Side-chain variation in a minibinder against a Prevotella protein

The target is a transglycosylase SLT domain-containing protein from Prevotella.

Target sequence: MKFQETTTEMENKNKYQDAPKHYLLCYNTACKKAKTCLRQIVACENINKEKIVQCVNPSVNGGENCDYYKADRIVRIAYGMGHTFDKVLATDIARIRGTLVRHFGNGSYYVRRNGKKGITPAEQEYINSIFIAYGYAEGACFDNYKDEREW

Starting binder sequence: GKFYDLGDGLVVVLYLRKDGSADVTIKYKNKDGNAAAMFIKVDKNGNLLEAYSDDNKELYKEATKKVRDSEKLSPKDREIIDRAIDAFLRAKQ

Folding the sequences together gives this model.
């Protein structure tokens, strides 16, 4: 039995250049999860090169119970709700919209609905559950999806 | 969100936040037999922070209005909220 190995020399040095400005960093060198924590990866890569940074307080316990741990992963982000209410009865539209506005806040709801801000997987699941609770078994359908790093 | 059917037309959807608090949507059958909804926010211990109701035009019109005094809620609204808070507290265990 032969192993077939394909070695890719490609290294994406710009992998983290899309980090938000003032992304919460971490410099706790004692942390056992430092190698996989996105906050430490970004801090070590010096990607933002900012003179003033926001970071986790050094006195915070790291490791398995760290509330600030962030895995470096790609997630599926949804954009837009232009057709999400197409099958919804008129009286239910106002109730569902009202629930979502109370949850997100008015501005935050509409930037997501209009596709200007992404809808995370957790937010997608929540919106879907609200539609199902009102009797719409197919749940919520979003306009577009994009794979993005979860910051 | 987690979806809980509590019977008698009462459905609860929980959104658990990182600090242990929750947004709770409560679908219920009103006295006219029609579907209605209530939205509440609770802290990690189940203390009520906010409430809105489809059947309460004052709460609905005051979408950001916070309930400061639970004694202002009708007995039926209190019962529905208490069942939803109980579901939230049990879901955290």

All structures and binding effects described here come from prediction rather than measurement.

The first trial makes Val12Ala+Tyr15Asp in strand 2 of the starting binder, the initial parent sequence. Val12 has no steady target contact, while Tyr15 rests against the target's His103 and Tyr126. Predicted binding is much weaker, and no reliable complex emerges. Trading an aromatic ring for a short, charged side chain probably removes useful packing, although Ala12 could also destabilize the strand.

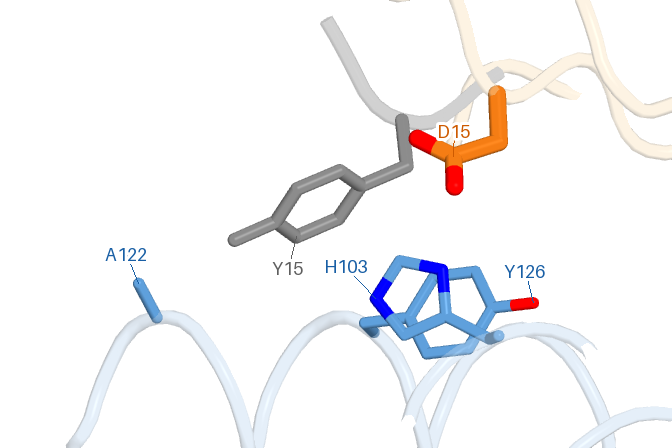
Tyr15Asp, with the old side chain gray, the new one orange, and target residues His103, Ala122 and Tyr126 blue. Each close-up shows one of several predicted models, with close polar atoms joined by dashes; only those that persist from model to model count as bonds in the text.

The second trial is Phe3Gly+Ala35Tyr. In strand 1, Phe3 covers the target's Ile132 and Ala133; in strand 4, Ala35 makes a backbone hydrogen bond to target Arg95. The pair is predicted to be strongly deleterious. The binder cannot be placed with confidence, perhaps because glycine leaves a hydrophobic patch bare or tyrosine crowds its surroundings.

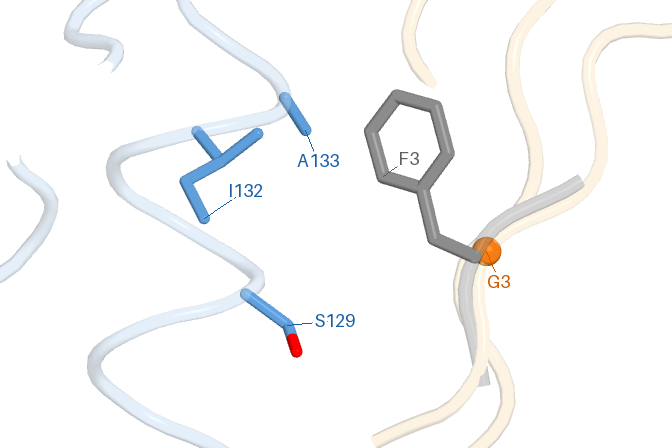
Phe3Gly, overlaid on the parent's pose, near target Ser129, Ile132 and Ala133.

In the third trial, Asp23Glu+Ala35Val alters the same strand 4 alanine along with Asp23 in strand 3, which touches and hydrogen-bonds to target His103. Predicted binding is stronger, and this variant becomes the parent sequence. Both hydrogen bonds persist, Val35 adds contact with target Tyr134, and the binder's Phe39 shifts from target His103 to Thr99. Valine suits a strand and offers more nonpolar surface, which may help, but the longer acid could also contribute.

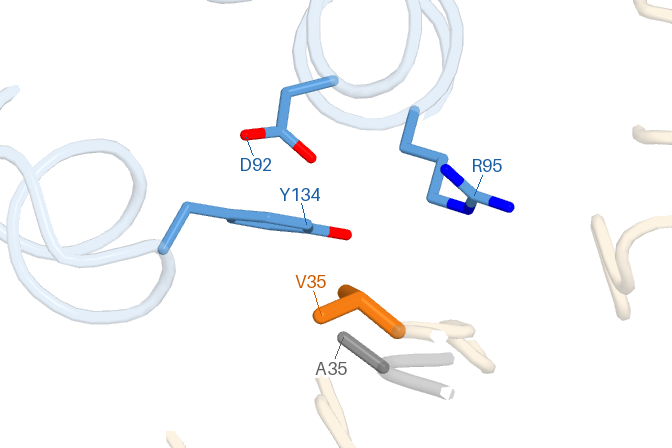
Ala35Val beside target Asp92, Arg95 and Tyr134.

The fourth trial places Asp54Gln+Asn56Glu in a binder loop, where Asp54 lies against target Arg95 and Asn56 has no lasting target partner. Predicted binding is far weaker, with no dependable binding geometry. Removing a negative charge beside the arginine is a plausible cause, though a change in loop shape is also possible.

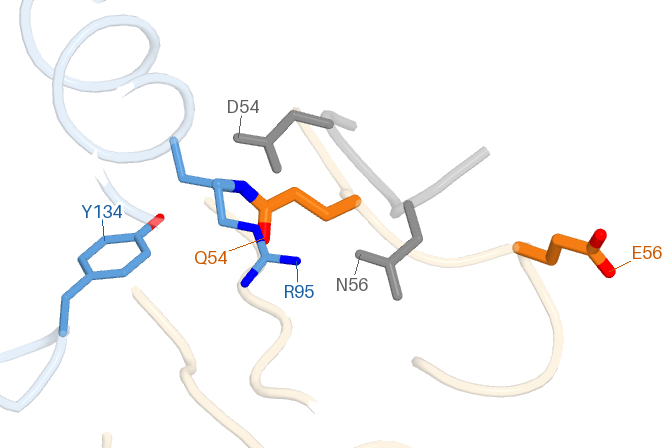
Asp54Gln+Asn56Glu with target Arg95 and Tyr134.

The fifth trial, Ala37Gly+Phe39Leu, concerns strand 4. Ala37 grazes the target's Arg95 and Tyr134, and Phe39 meets its Thr99 and Arg102. The mutations are predicted to be highly deleterious, leaving the bound arrangement uncertain. Flexible glycine may loosen the strand, and leucine may fit poorly where the flat ring lay.

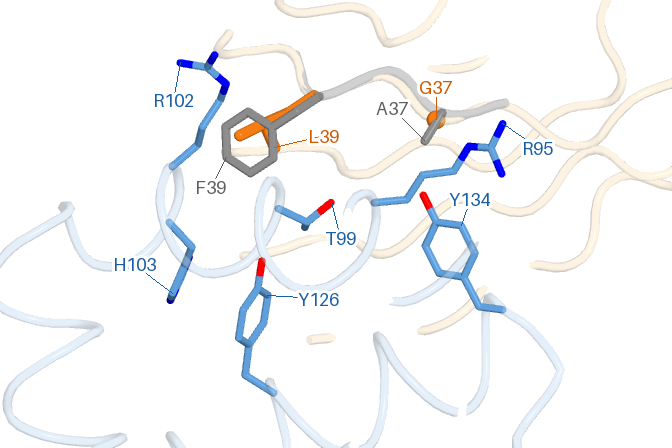
Ala37Gly+Phe39Leu facing target Arg95, Thr99, Arg102, His103 and Tyr134.

The sixth trial introduces Val11Ile+Tyr15Phe in strand 2. Val11 contacts target Ala133, and Tyr15 contacts target His103 and Tyr126. Predicted binding is weaker. Both replacements keep the same partners, so the contacts do not explain the loss.

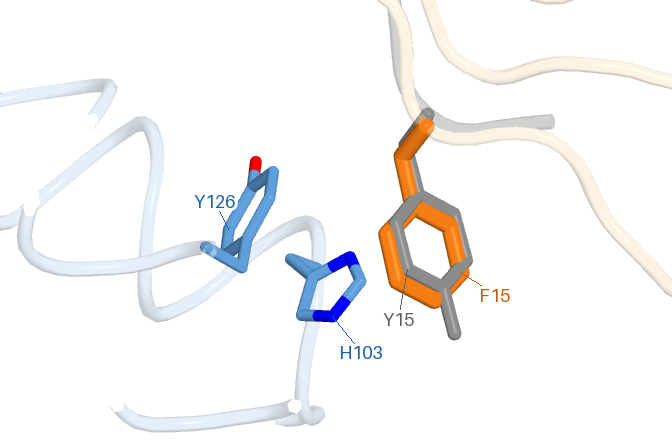
Tyr15Phe against target His103 and Tyr126.

The seventh trial is Lys27Ile+Thr64Asp. Lys27, in strand 3, lies along the target's Ala133 and Tyr134 and donates a hydrogen bond to the backbone of that alanine. Thr64, in helix 1, only brushes target Arg102. Predicted binding is much stronger, and both mutations enter the parent sequence. Ile27 keeps the packing without the hydrogen bond, Asp64 makes no steady contact, and the binder's Thr25 eases away from target Thr99. Isoleucine probably covers this nonpolar patch without the cost of partly burying a charge, although its effect is not separated from that of Asp64.

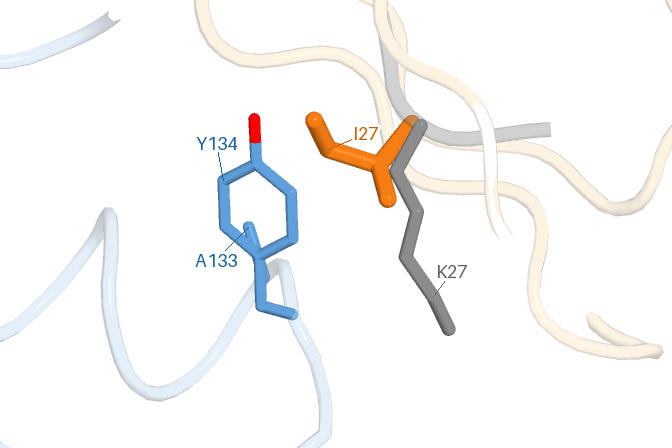
Lys27Ile beside target Ala133 and Tyr134.

In the eighth trial, Phe3His+Val13Ser replaces Phe3, now touching target Ser129, Ile132 and Ala133, and the strand 2 residue Val13, touching target Ile130. The combination is predicted to be deleterious. His3 hydrogen-bonds to Ser129 but gives up Ile132 and Ala133, while Ser13 has no consistent contact. The new polar interaction apparently fails to repay the lost hydrophobic packing.

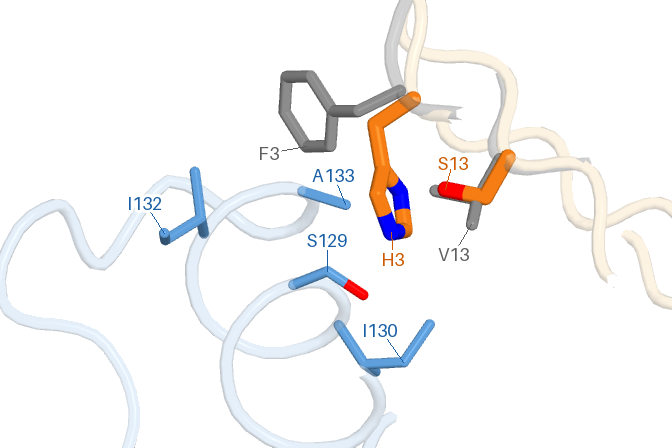
Phe3His+Val13Ser with target Ser129, Ile130, Ile132 and Ala133.

The ninth trial makes Val11Met+Phe39Gln, where the valine meets target Ala133 and the phenylalanine meets target Arg102. The effect is predicted to be neutral, and the parent sequence is retained. Met11 still touches Ala133. Gln39 lies against target Thr99 and hydrogen-bonds to its backbone and to Arg102. Further hydrogen bonds join binder Glu23 to target Tyr126, and binder Lys41 to the Arg102 backbone. Polar groups must shed water to pair up, which may explain the lack of net gain.

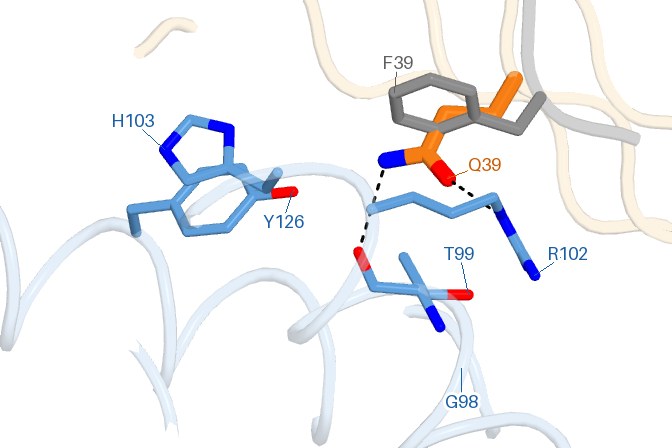
Phe39Gln among target Gly98, Thr99, Arg102 and His103.

The tenth trial is Phe3Leu+Thr25Phe. Phe3 sits on the target's Ser129, Ile132 and Ala133, while Thr25, in strand 3, just reaches its Thr99. This pair is predicted to be beneficial and is carried forward. Leu3 preserves the contacts of the ring it replaces. Phe25 spreads across target Thr99, Ile130, Ala133 and Tyr134, and binder Phe39 regains target His103. Filling this largely hydrophobic space is the likely advantage, though neither mutation is tested alone.

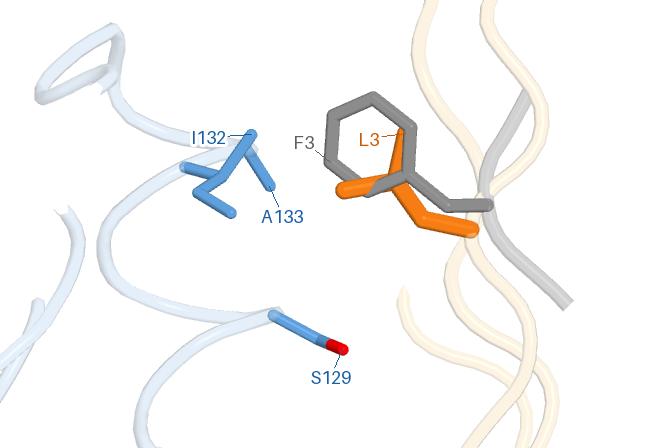
Phe3Leu over target Ser129, Ile132 and Ala133.

The eleventh trial, Tyr15Gln+Phe25Tyr, alters that newly placed ring together with Tyr15, which adjoins target His103 and Tyr126. Predicted binding is much weaker. Gln15 retains only Tyr126. Tyr25 hydrogen-bonds to His103 and Tyr126 but leaves target Ala133 and Tyr134. Although binder Ala37 picks up Tyr134, the binder's Leu3 loses Ala133 and its Val13 loses target Tyr126 and Ile130. The added hydroxyl may draw the ring toward polar partners and disturb nearby packing, compounding the removal of Tyr15.

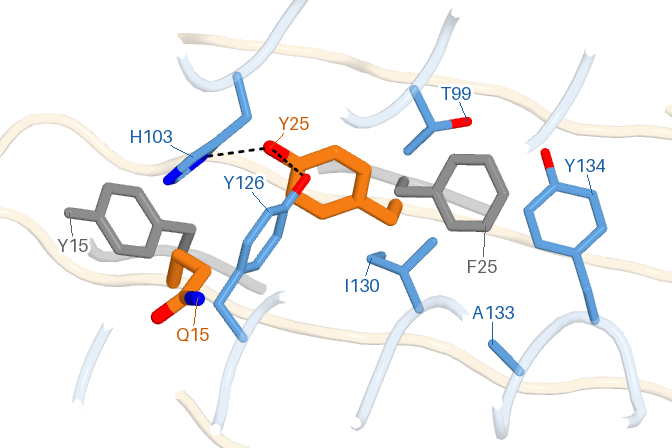
Tyr15Gln+Phe25Tyr with target Thr99, His103, Tyr126, Ile130, Ala133 and Tyr134.

The twelfth trial introduces Tyr15Asn+Glu23Asn. Both original residues engage target His103, Glu23 through a hydrogen bond and Tyr15 through packing that extends to target Tyr126. The change is predicted to be severely deleterious, and no trustworthy complex results. The shorter asparagines probably cannot reproduce these interactions.

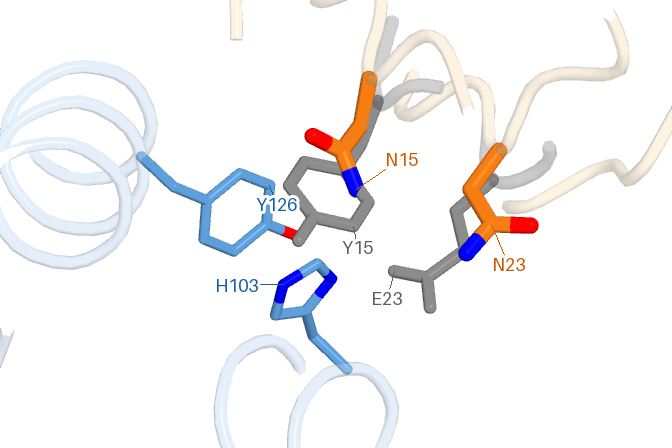
Tyr15Asn+Glu23Asn near target His103 and Tyr126.

In the thirteenth trial, the mutations are Val35Leu+Tyr52Arg. Val35 touches target Arg95 and makes a backbone hydrogen bond to it, while Tyr52, in strand 5, leans on target Arg102. Predicted binding is far weaker, and the binder's position is unresolved. Arg52 may repel Arg102, and leucine may be too long for the valine's site.

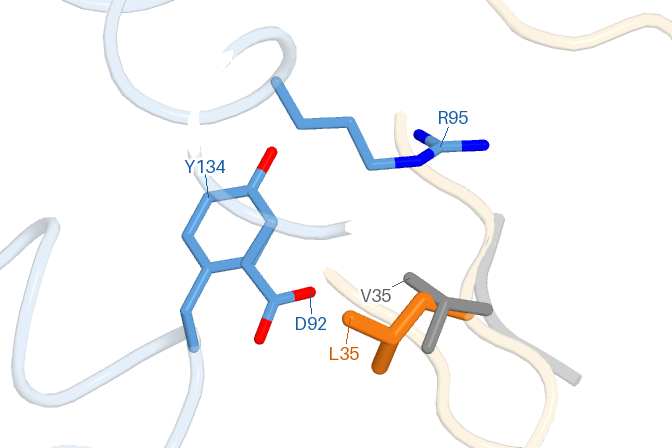
Val35Leu, overlaid on the parent's pose, near target Asp92, Arg95 and Tyr134.

The fourteenth trial is Phe39Asp+Asp54Glu. Phe39 contacts the target's Thr99, Arg102 and His103, and Asp54 forms a salt bridge with its Arg95. Predicted binding is essentially unchanged, so the parent sequence stands. Glu54 maintains the salt bridge, Asp39 forms another with Arg102, and binder Gly1 gains a backbone hydrogen bond to target Ser129. Charge pairing seems to offset the lost aromatic packing.

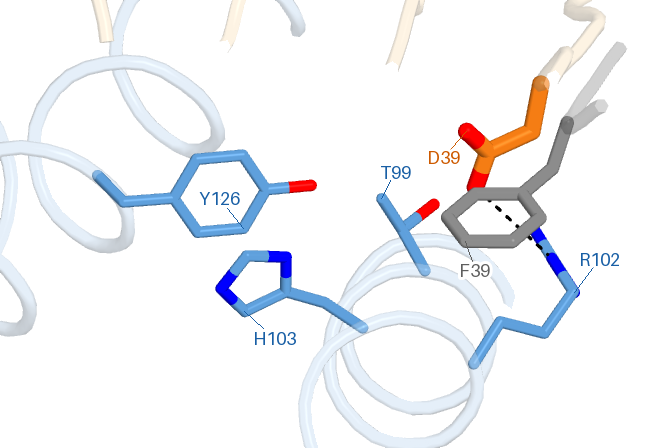
Phe39Asp beside target Thr99, Arg102, His103 and Tyr126.

The fifteenth trial makes Val13Ala+Ala37Leu. Val13 nestles against target Tyr126, Ser129 and Ile130, whereas Ala37 scarcely reaches target Arg95 and Tyr134. The pair is predicted to be deleterious. Ala13 falls out of steady contact, and binder Leu3 loses target Ala133. Leu37 now packs against Arg95 and Tyr134, but Arg95 loses its hydrogen bond to binder Val35 and its salt bridge to binder Asp54. Alanine probably leaves a gap, while leucine may push the arginine aside.

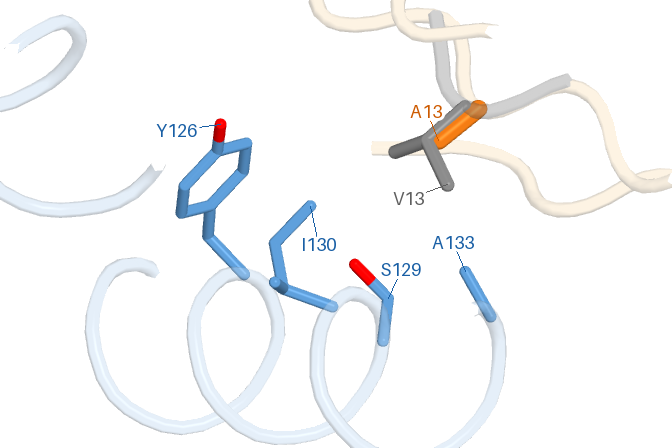
Val13Ala facing target Tyr126, Ser129, Ile130 and Ala133.

The best design overall is that of the tenth trial, carrying Phe3Leu+Asp23Glu+Thr25Phe+Lys27Ile+Ala35Val+Thr64Asp. Its predicted binding is much stronger than that of the starting binder, and its interface is modelled with confidence.

Final binder sequence: GKLYDLGDGLVVVLYLRKDGSAEVFIIYKNKDGNVAAMFIKVDKNGNLLEAYSDDNKELYKEADKKVRDSEKLSPKDREIIDRAIDAFLRAKQ

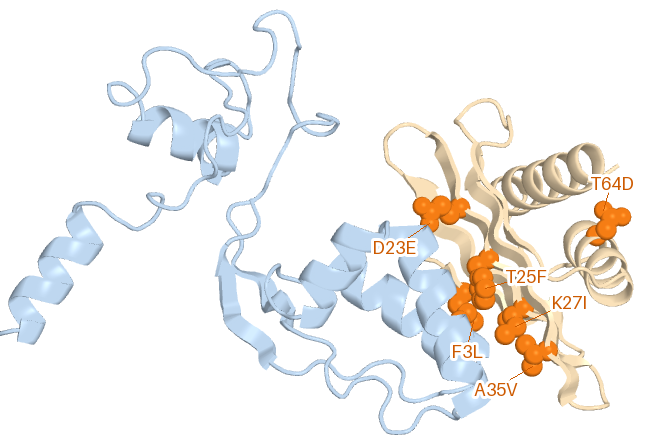
The final complex, with the target pale blue, the binder pale orange, and side chains that differ from the start as orange spheres.

The predictions favor a binder sheet that lays hydrophobic side chains across the target's helices, around Ile130, Ala133 and Tyr134. Because the mutations come in pairs, individual preferences remain inferences. On the binder, Leu3, Val11, Val13, Phe25 and Ile27 supply this nonpolar surface, with Tyr15 and Glu23 engaging target His103. A compact Val35 and an acid at binder position 54 suit target Arg95. Binder Tyr52 meets target Arg102, as does position 39, which accepts phenylalanine or a polar partner such as glutamine or aspartate.

The predictions disfavor small or polar residues at binder positions 3 and 13, every tested replacement of Tyr15, and a hydroxyl on the ring at position 25. They also argue against side chains larger than valine at 35, glycine or leucine at 37, a positive charge at 52, and loss of the acid at 54. Extra hydrogen bonds are not favored when they come at the expense of the central hydrophobic packing.